The DUF4143 domain-containing protein from bacteria sets a binder a mixed chemical problem. At this site, a strand offers backbone groups that need hydrogen-bond partners, aromatic and aliphatic side chains form a greasy surface around it, and acidic residues lie close by. A binder has to cover the nonpolar parts without leaving the polar ones buried and unpaired.

Target sequence: MGHGILKALQPHLKPGASWEDFCLAQILSICGNRDAYFWGTHSGAELDLLLSHNGRRLGVEFKFTDRPATTKSMRVVQQDLMLDHLYVVHPGEHTFALDTAITAVTLQQLTAILLATN

Starting 70-residue minibinder: QFPPTRNPYSLMIPIRRAEASDAPSNGGRPWVVEAQIEFRGSDDPEVRREMREYAARIVARFERIAASLP

Folding the sequences together gives this model.
Amino acid sequence: MGHGILKALQPHLKPGASWEDFCLAQILSICGNRDAYFWGTHSGAELDLLLSHNGRRLGVEFKFTDRPATTKSMRVVQQDLMLDHLYVVHPGEHTFALDTAITAVTLQQLTAILLATN
Amino acid sequence: QFPPTRNPYSLMIPIRRAEASDAPSNGGRPWVVEAQIEFRGSDDPEVRREMREYAARIVARFERIAASLP
């Protein structure tokens, strides 16, 4: 898909949203028999993916930015879902802590985390 | 069974790989996407309507994603 934006003003072409949906599909393809959930509230807090993994409640967000940061919605999500950890998948190359129990990860690293049993 | 939440105006949408037992009811699709809305502590019909509309938009998104999965 050529990016030459988008002078055509094609509202269905949101590069970040397409990348986020692609990443979500990739994670779902490796979830095996784990149930996966979307969660959202009337007040606008959302989580793209809620998983159980090794007895822990994990949240996954996808952000098309190489400078992810914590948001108010992430804190609401952590509290309301009682998450053990929240992973923010970004297209950058590095894994780093954003805050207590919130980690920016690459798709590759999240895949490795979810495939590591025990 | 949905994980517990603390928010009375939330929705939870399961997405899972279809199993052989799903085939009669899911038309043979490779994934199952269901909309279930959990309301706790509110009778407000406007909130319920808005959450049903929200759920419909999210289900449509995830049905497109599920259709792209192997």
């Amino acid at each position: 898909m050529g990016h030459g934006i988008l002078k055509a003003l094609q509202p269905h072409l949101k590069p970040g949203a397409s990348w986020e949906d692609f990443c979500l599909a990739q994670i779902l393809s490796i979830c095996g028999n784990r149930d996966a959930y979307f969660w959202g509230t009337h007040s606008g807090a959302e989580l793209d993916l809620l998983l159980s993994h090794n007895g822990r409640r994990l949240g996954v967000e996808f952000k098309f930015t190489d400078r992810p940061a914590t948001t108010k919605s992430m804190r609401v999500v952590q509290q309301d879902l009682m998450l053990d950890h929240l992973y923010v998948v970004h297209p950058g190359e590095h894994t780093f802590a954003l805050d207590t129990a919130i980690t920016a990860v690459t798709l590759q690293q999240l895949t490795a985390i979810l495939l590591a049993t025990n | 069974q949905f994980p517990p939440t603390r928010n009375p105006y939330s929705l939870m949408i399961p997405i899972r790989r279809a199993e052989a037992s799903d085939a009669p009811s899911n038309g043979g699709r490779p994934w199952v996407v269901e909309a279930q809305i959990e309301f706790r502590g509110s009778d407000d019909p406007e909130v319920r309507r808005e959450m049903r509309e929200y759920a419909a938009r999210i289900v449509a998104r995830f049905e497109r994603i599920a259709a792209s999965l192997p």

All structures and outcomes here are computed rather than measured, and real binding may differ.

In the starting model, the binder's first strand pairs with the target strand: binder L11, I13 and I15 make backbone hydrogen bonds to target G40, F38 and A36, respectively. The binder's N-terminal loop runs past target Y37 and D80, and its second helix stretches from target H42 to target L28. Below, target residues are always labelled as such, and all others belong to the binder. Each trial is compared with the parent sequence, the best design up to that point.

## Trial 1: L11V

Predicted engagement of the target by the L11V variant is essentially unchanged. The shorter valine no longer reaches target F38, but the first strand keeps its backbone bond to target G40. New hydrogen bonds from T5 and S10 to target W39 may offset the loss. The change is not kept.

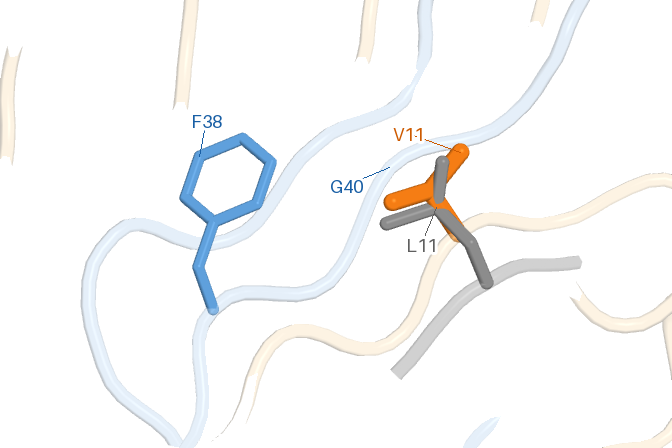
L11V beside target F38 and G40, with the old side chain in gray, the new one in orange and target residues in blue. In every panel, a dashed line is a polar contact in that particular model; only those that persist from model to model count as bonds in the text.

## Trial 2: F2R/S10H/V47S/I58F

Binding after F2R/S10H/V47S/I58F is predicted to be far weaker. In the parent sequence, loop residue F2 rests on target Y37, strand residue S10 on target W39, and helix residues V47 and I58 on target H42 and F38. The variant cannot be placed reliably on the target, so the damage cannot be traced to any one change. All four are discarded.

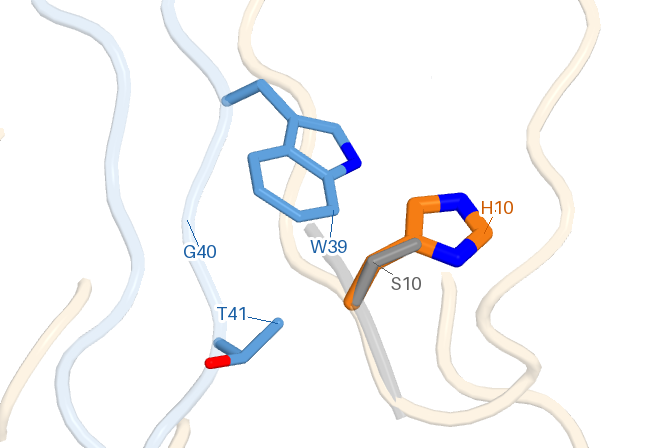
S10H with target W39, G40 and T41.

## Trial 3: R61S/F62H

In the model, the R61S/F62H variant seems to bind less strongly than the parent sequence. On the second helix, serine gives up the salt bridges from R61 to target D21 and D48, while histidine fails to replace the packing of F62 against target L24 and F38. The binder shifts, bringing S61 against target L9. Lost charge pairing, lost nonpolar cover or both could be responsible, and neither change is kept.

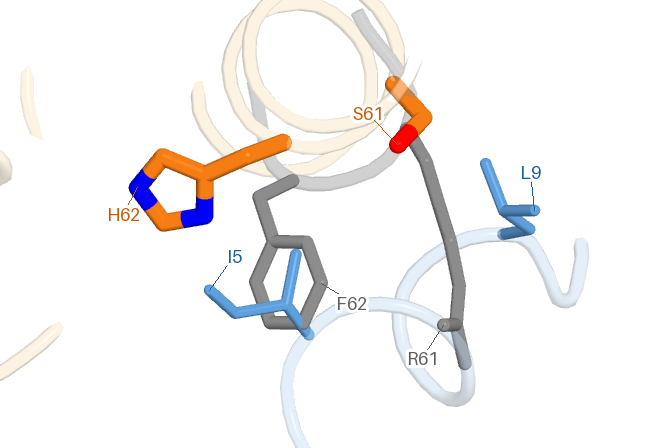
R61S/F62H near target I5 and L9, with the old binder superimposed on the new pose.

## Trial 4: F2Q

Modelled engagement by the F2Q variant holds steady. Glutamine only grazes target Y37, where phenylalanine lay against the ring, which suggests that this aromatic contact in the loop is dispensable. The parent sequence retains F2.

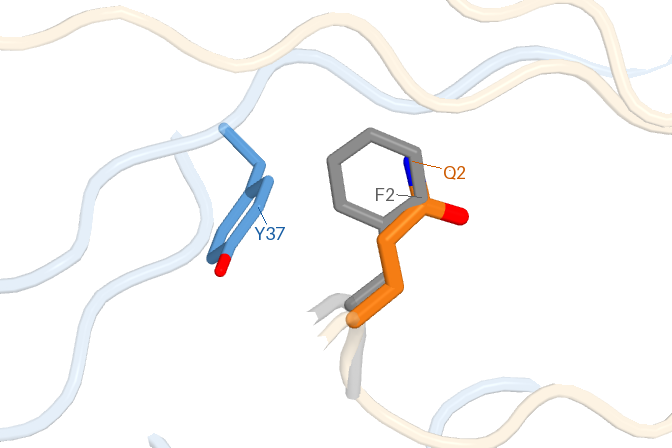
F2Q beside target Y37.

## Trial 5: R16K

Binding after R16K is expected to be about the same. Neither side chain at this first-strand position makes a lasting contact with the target, and the positive charge is preserved. R16 stays.

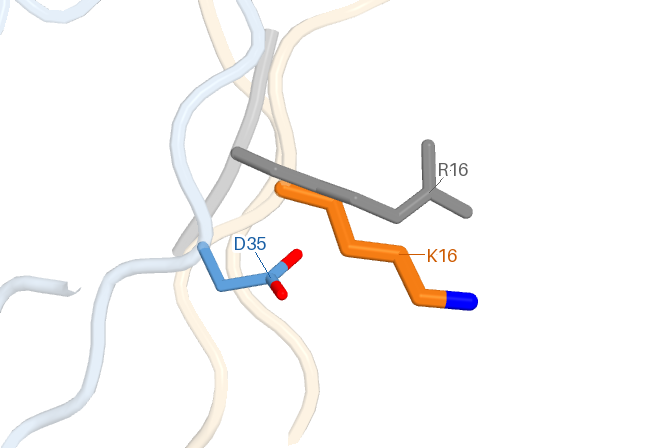
R16K with target D35.

## Trial 6: I58T

The I58T variant is predicted to bind more strongly than the parent sequence. Threonine sits against target F38 from the second helix, as isoleucine did. Elsewhere, T5 and Y9 gain packing on target D80 and H42, while P3 and P4 lose contacts. A smaller, more polar side chain may suit a spot near target E46, but the contacts do not clearly explain the gain. I58T is carried forward.

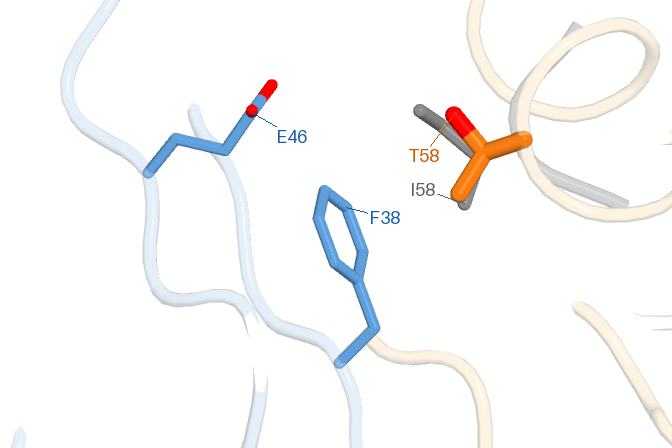
I58T with target F38 and E46.

## Trial 7: Y54Q

Computed engagement by the Y54Q variant wanes. Tyrosine on the second helix does two jobs, covering target F38 and G40 and hydrogen bonding to target E46. Glutamine merely brushes target T41 and E46. A ring with a polar tip probably suits this boundary between greasy and charged surface, and Y54 is retained.

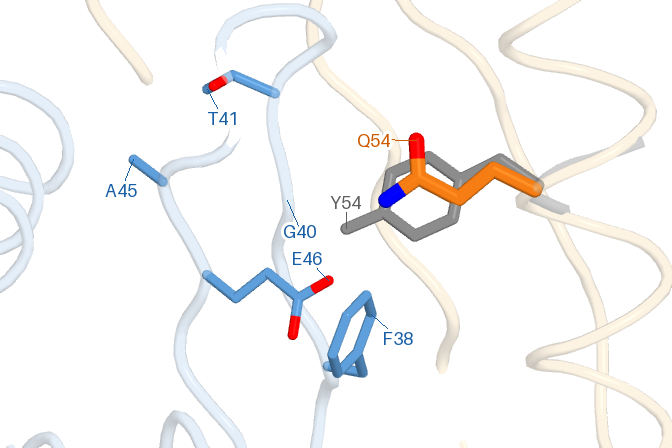
Y54Q among target F38, G40, T41, A45 and E46.

## Trial 8: L11F/P14R

Binding after L11F/P14R is predicted to be stronger. Phenylalanine keeps the backbone bond to target G40 and extends its packing from target F38 onto that glycine, whose lack of a side chain leaves room for a ring. Further along the strand, arginine preserves proline's contact with target Y37 and adds a salt bridge to target D35. Either change could supply the gain, and both enter the parent sequence.

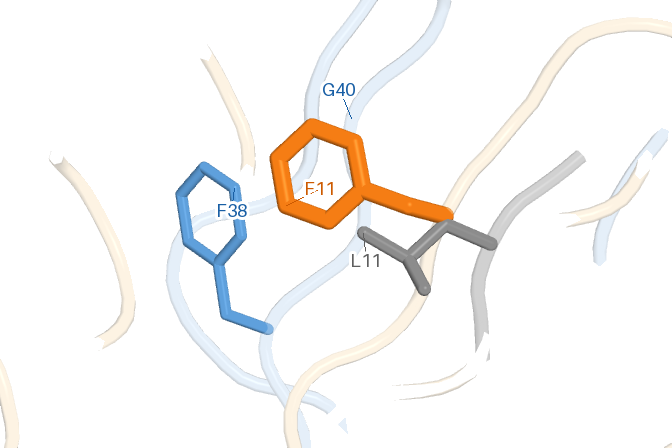
L11F beside target F38 and G40.

## Trial 9: F11L/L69W

The F11L/L69W variant appears in the model to bind less strongly than the parent sequence. Leucine at 11 keeps the strand's backbone bond but loses the packing against target F38 and G40. Near the C-terminus, tryptophan lies on target L28 and S29 instead of target A25 and L28. The missing ring is a plausible cause, though the bulky tryptophan may also contribute. Both changes are dropped.

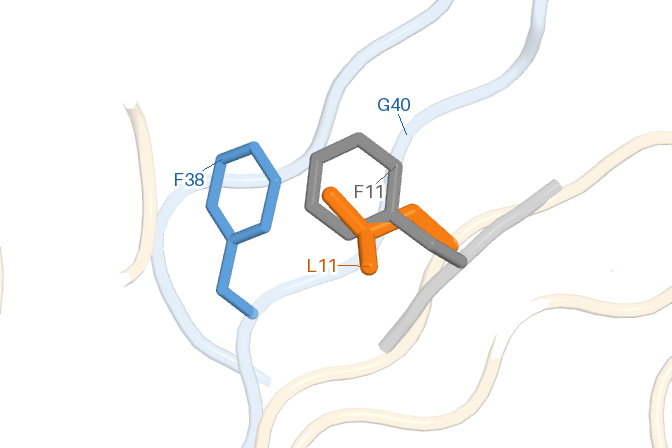
F11L beside target F38 and G40.

## Trial 10: F11S/Y54K

Predicted engagement by the F11S/Y54K variant weakens. Serine holds only the backbone bond to target G40, and lysine forms a salt bridge with target E46 but no longer covers that glycine. The new charge pair apparently cannot make up for removing two rings from the same patch. The parent sequence stands.

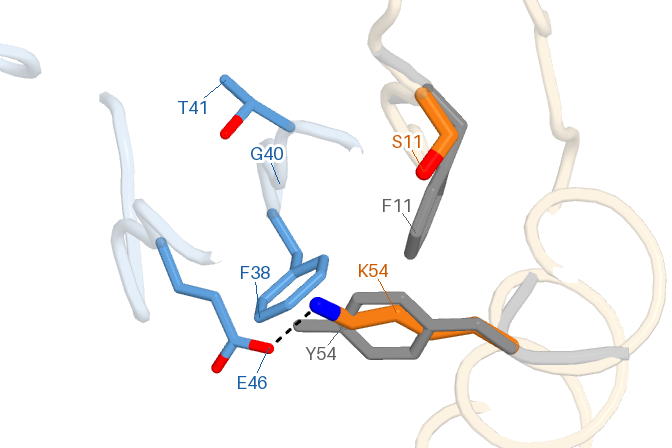
F11S/Y54K with target F38, G40, T41 and E46.

## Trial 11: Y9N

Binding after Y9N is computed to be about the same. This end of the first strand loses its backbone bond to target H42, and asparagine makes only glancing contact with target T41 and H42. New packing of E50 against that histidine may compensate. The change is not adopted in this trial.

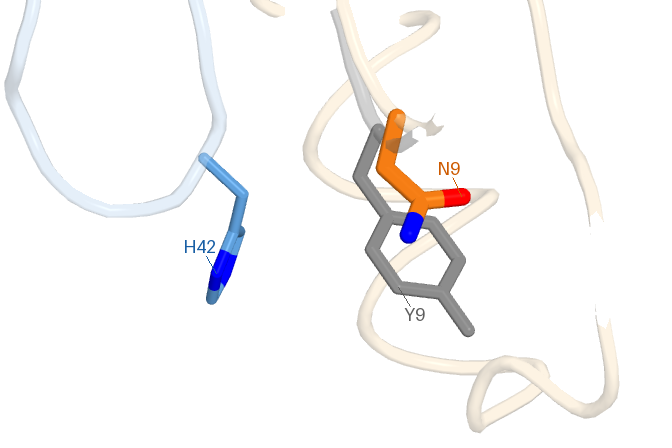
Y9N beside target H42.

## Trial 12: P3M/T5F/R6I/I13P

The P3M/T5F/R6I/I13P variant is expected to bind far less strongly than the parent sequence, and the model finds no dependable placement for it. The three original loop residues touch target Y37, D80, L81 and M82, while I13 pairs its backbone with target F38. Proline has no amide hydrogen to donate and fits poorly within a paired strand, so I13P is a natural suspect, although its effect is not isolated. The set is discarded.

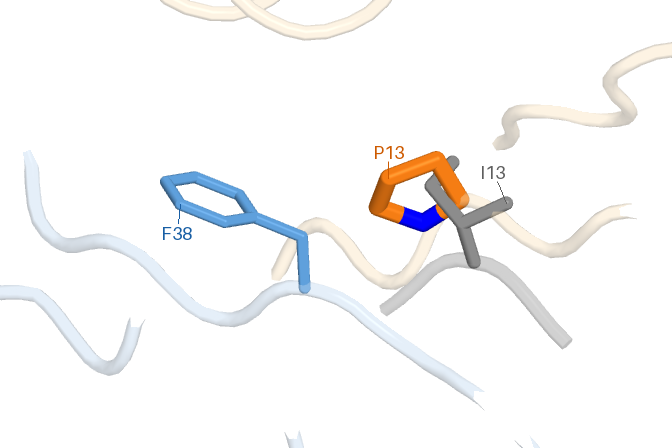
I13P beside target F38.

## Trial 13: Y9N/V47E/M51L/A66V

Modelled engagement by the Y9N/V47E/M51L/A66V variant intensifies. On the second helix, E47 still meets target H42, L51 still meets target T41 and H42, and V66 just reaches target L28, where alanine had no stable contact. N9 again gives up its backbone bond. Meanwhile I15, E50 and Y54 gain packing on target Y37, H42 and F38, respectively, as a few other contacts lapse.

Since Y9N alone is neutral, the gain probably involves the helix changes, perhaps through a subtly better fit. All four are carried forward.

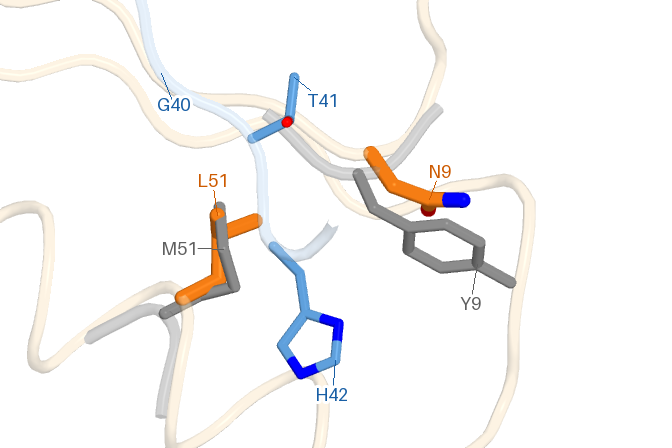
Y9N/M51L with target G40, T41 and H42.

## Trial 14: F11M

Predicted binding after F11M is much the same. Methionine keeps the packing on target F38 and the backbone bond to target G40, while Y54 takes over covering the glycine. A long, flexible nonpolar side chain can apparently stand in for the ring, but F11 stays.

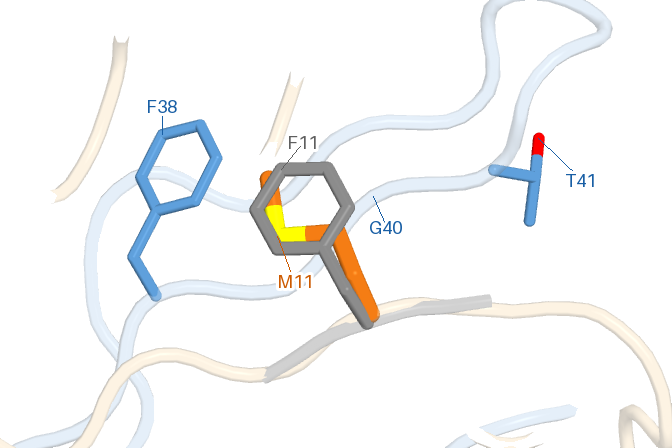
F11M with target F38, G40 and T41.

## Trial 15: F62L

In the model, the F62L variant seems to bind about as strongly as the parent sequence. Phenylalanine spans target L24, L28 and F38, whereas leucine reaches only the last of these. Nonpolar character may therefore matter more than size at this helix position. F62 is retained.

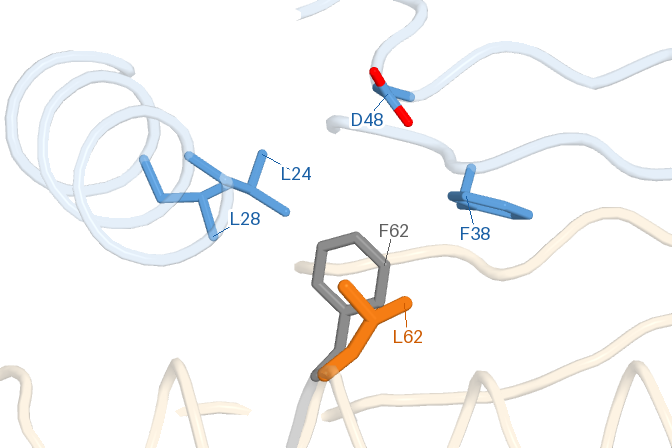
F62L among target L24, L28, F38 and D48.

## Trial 16: E50Y

Computed engagement by the E50Y variant persists at about the same level. Tyrosine still leans on target H42 from the second helix but lacks glutamate's hydrogen bond to it. That bond may be worth little, or ring packing may replace it. E50 stays.

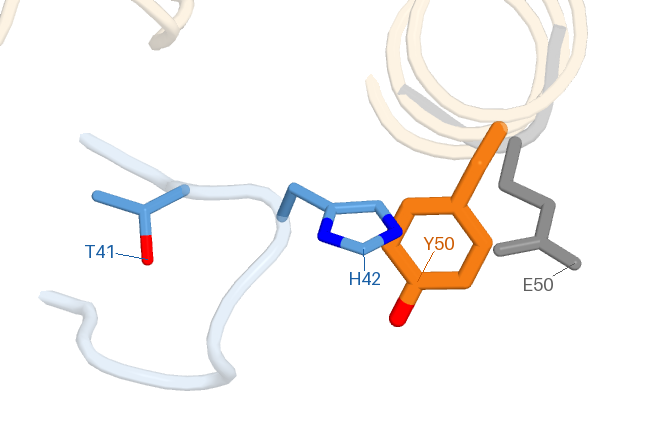
E50Y beside target T41 and H42.

## Trial 17: F11M/L51F

Binding after F11M/L51F is expected to be roughly the same. Methionine again contacts target F38, and F51 takes leucine's place against target T41 and H42. That histidine loses binder E47 and E50 as partners but gains binder F39 and a backbone bond from N9, an apparently even exchange. Neither change is kept.

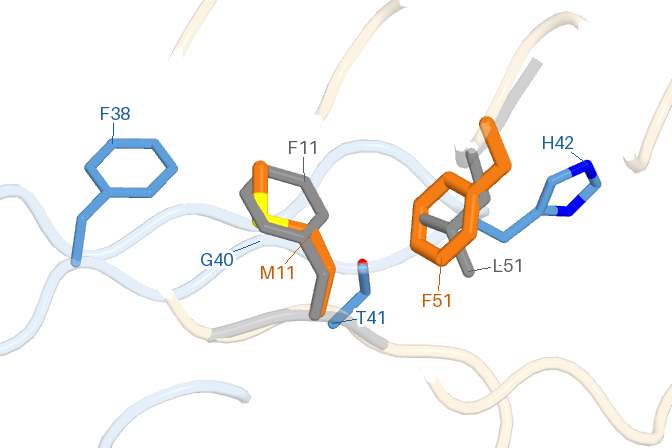
F11M/L51F with target F38, G40, T41 and H42.

## What this target wants from a binder

The best design comes from trial 13. It differs from the start by Y9N/L11F/P14R/V47E/M51L/I58T/A66V and is predicted to bind far better, with a confidently modelled interface.

Final sequence: QFPPTRNPNSFMIRIRRAEASDAPSNGGRPWVVEAQIEFRGSDDPEERRELREYAARTVARFERIVASLP

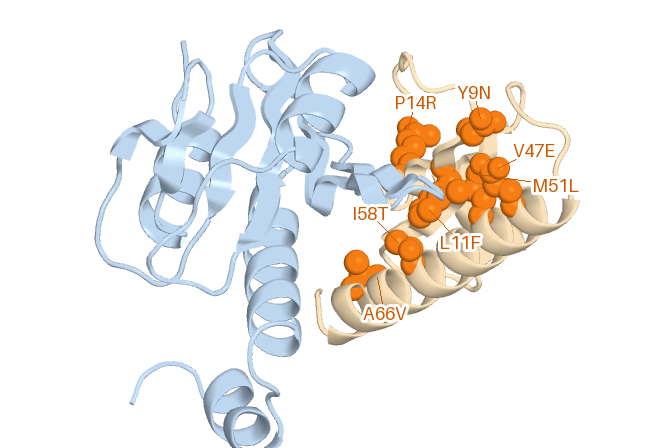
The final complex, with the target in pale blue, the binder in pale orange and side chains that differ from the start as orange spheres.

The predictions favor an intact strand pairing, from binder positions 11, 13 and 15 to target G40, F38 and A36, with side chains gathered around target F38. Phenylalanine or methionine serves at 11, and phenylalanine or leucine at 62. Single changes give the clearest preferences: tyrosine over glutamine at 54, and threonine over isoleucine at 58. Arginines at 14 and 61 meet the acidic surroundings, in the final model target D35 for the first and target E20 and D21 for the second, although neither is tested alone.

Positions 2, 9, 16 and 50 tolerate the single changes tried, and target H42 accepts several arrangements of neighbors. The predictions argue against losing the ring at 54. With less certainty, because the changes come in groups, they also argue against proline at 13, serine at 11, and stripping the charge from 61 together with the nonpolar side chain from 62.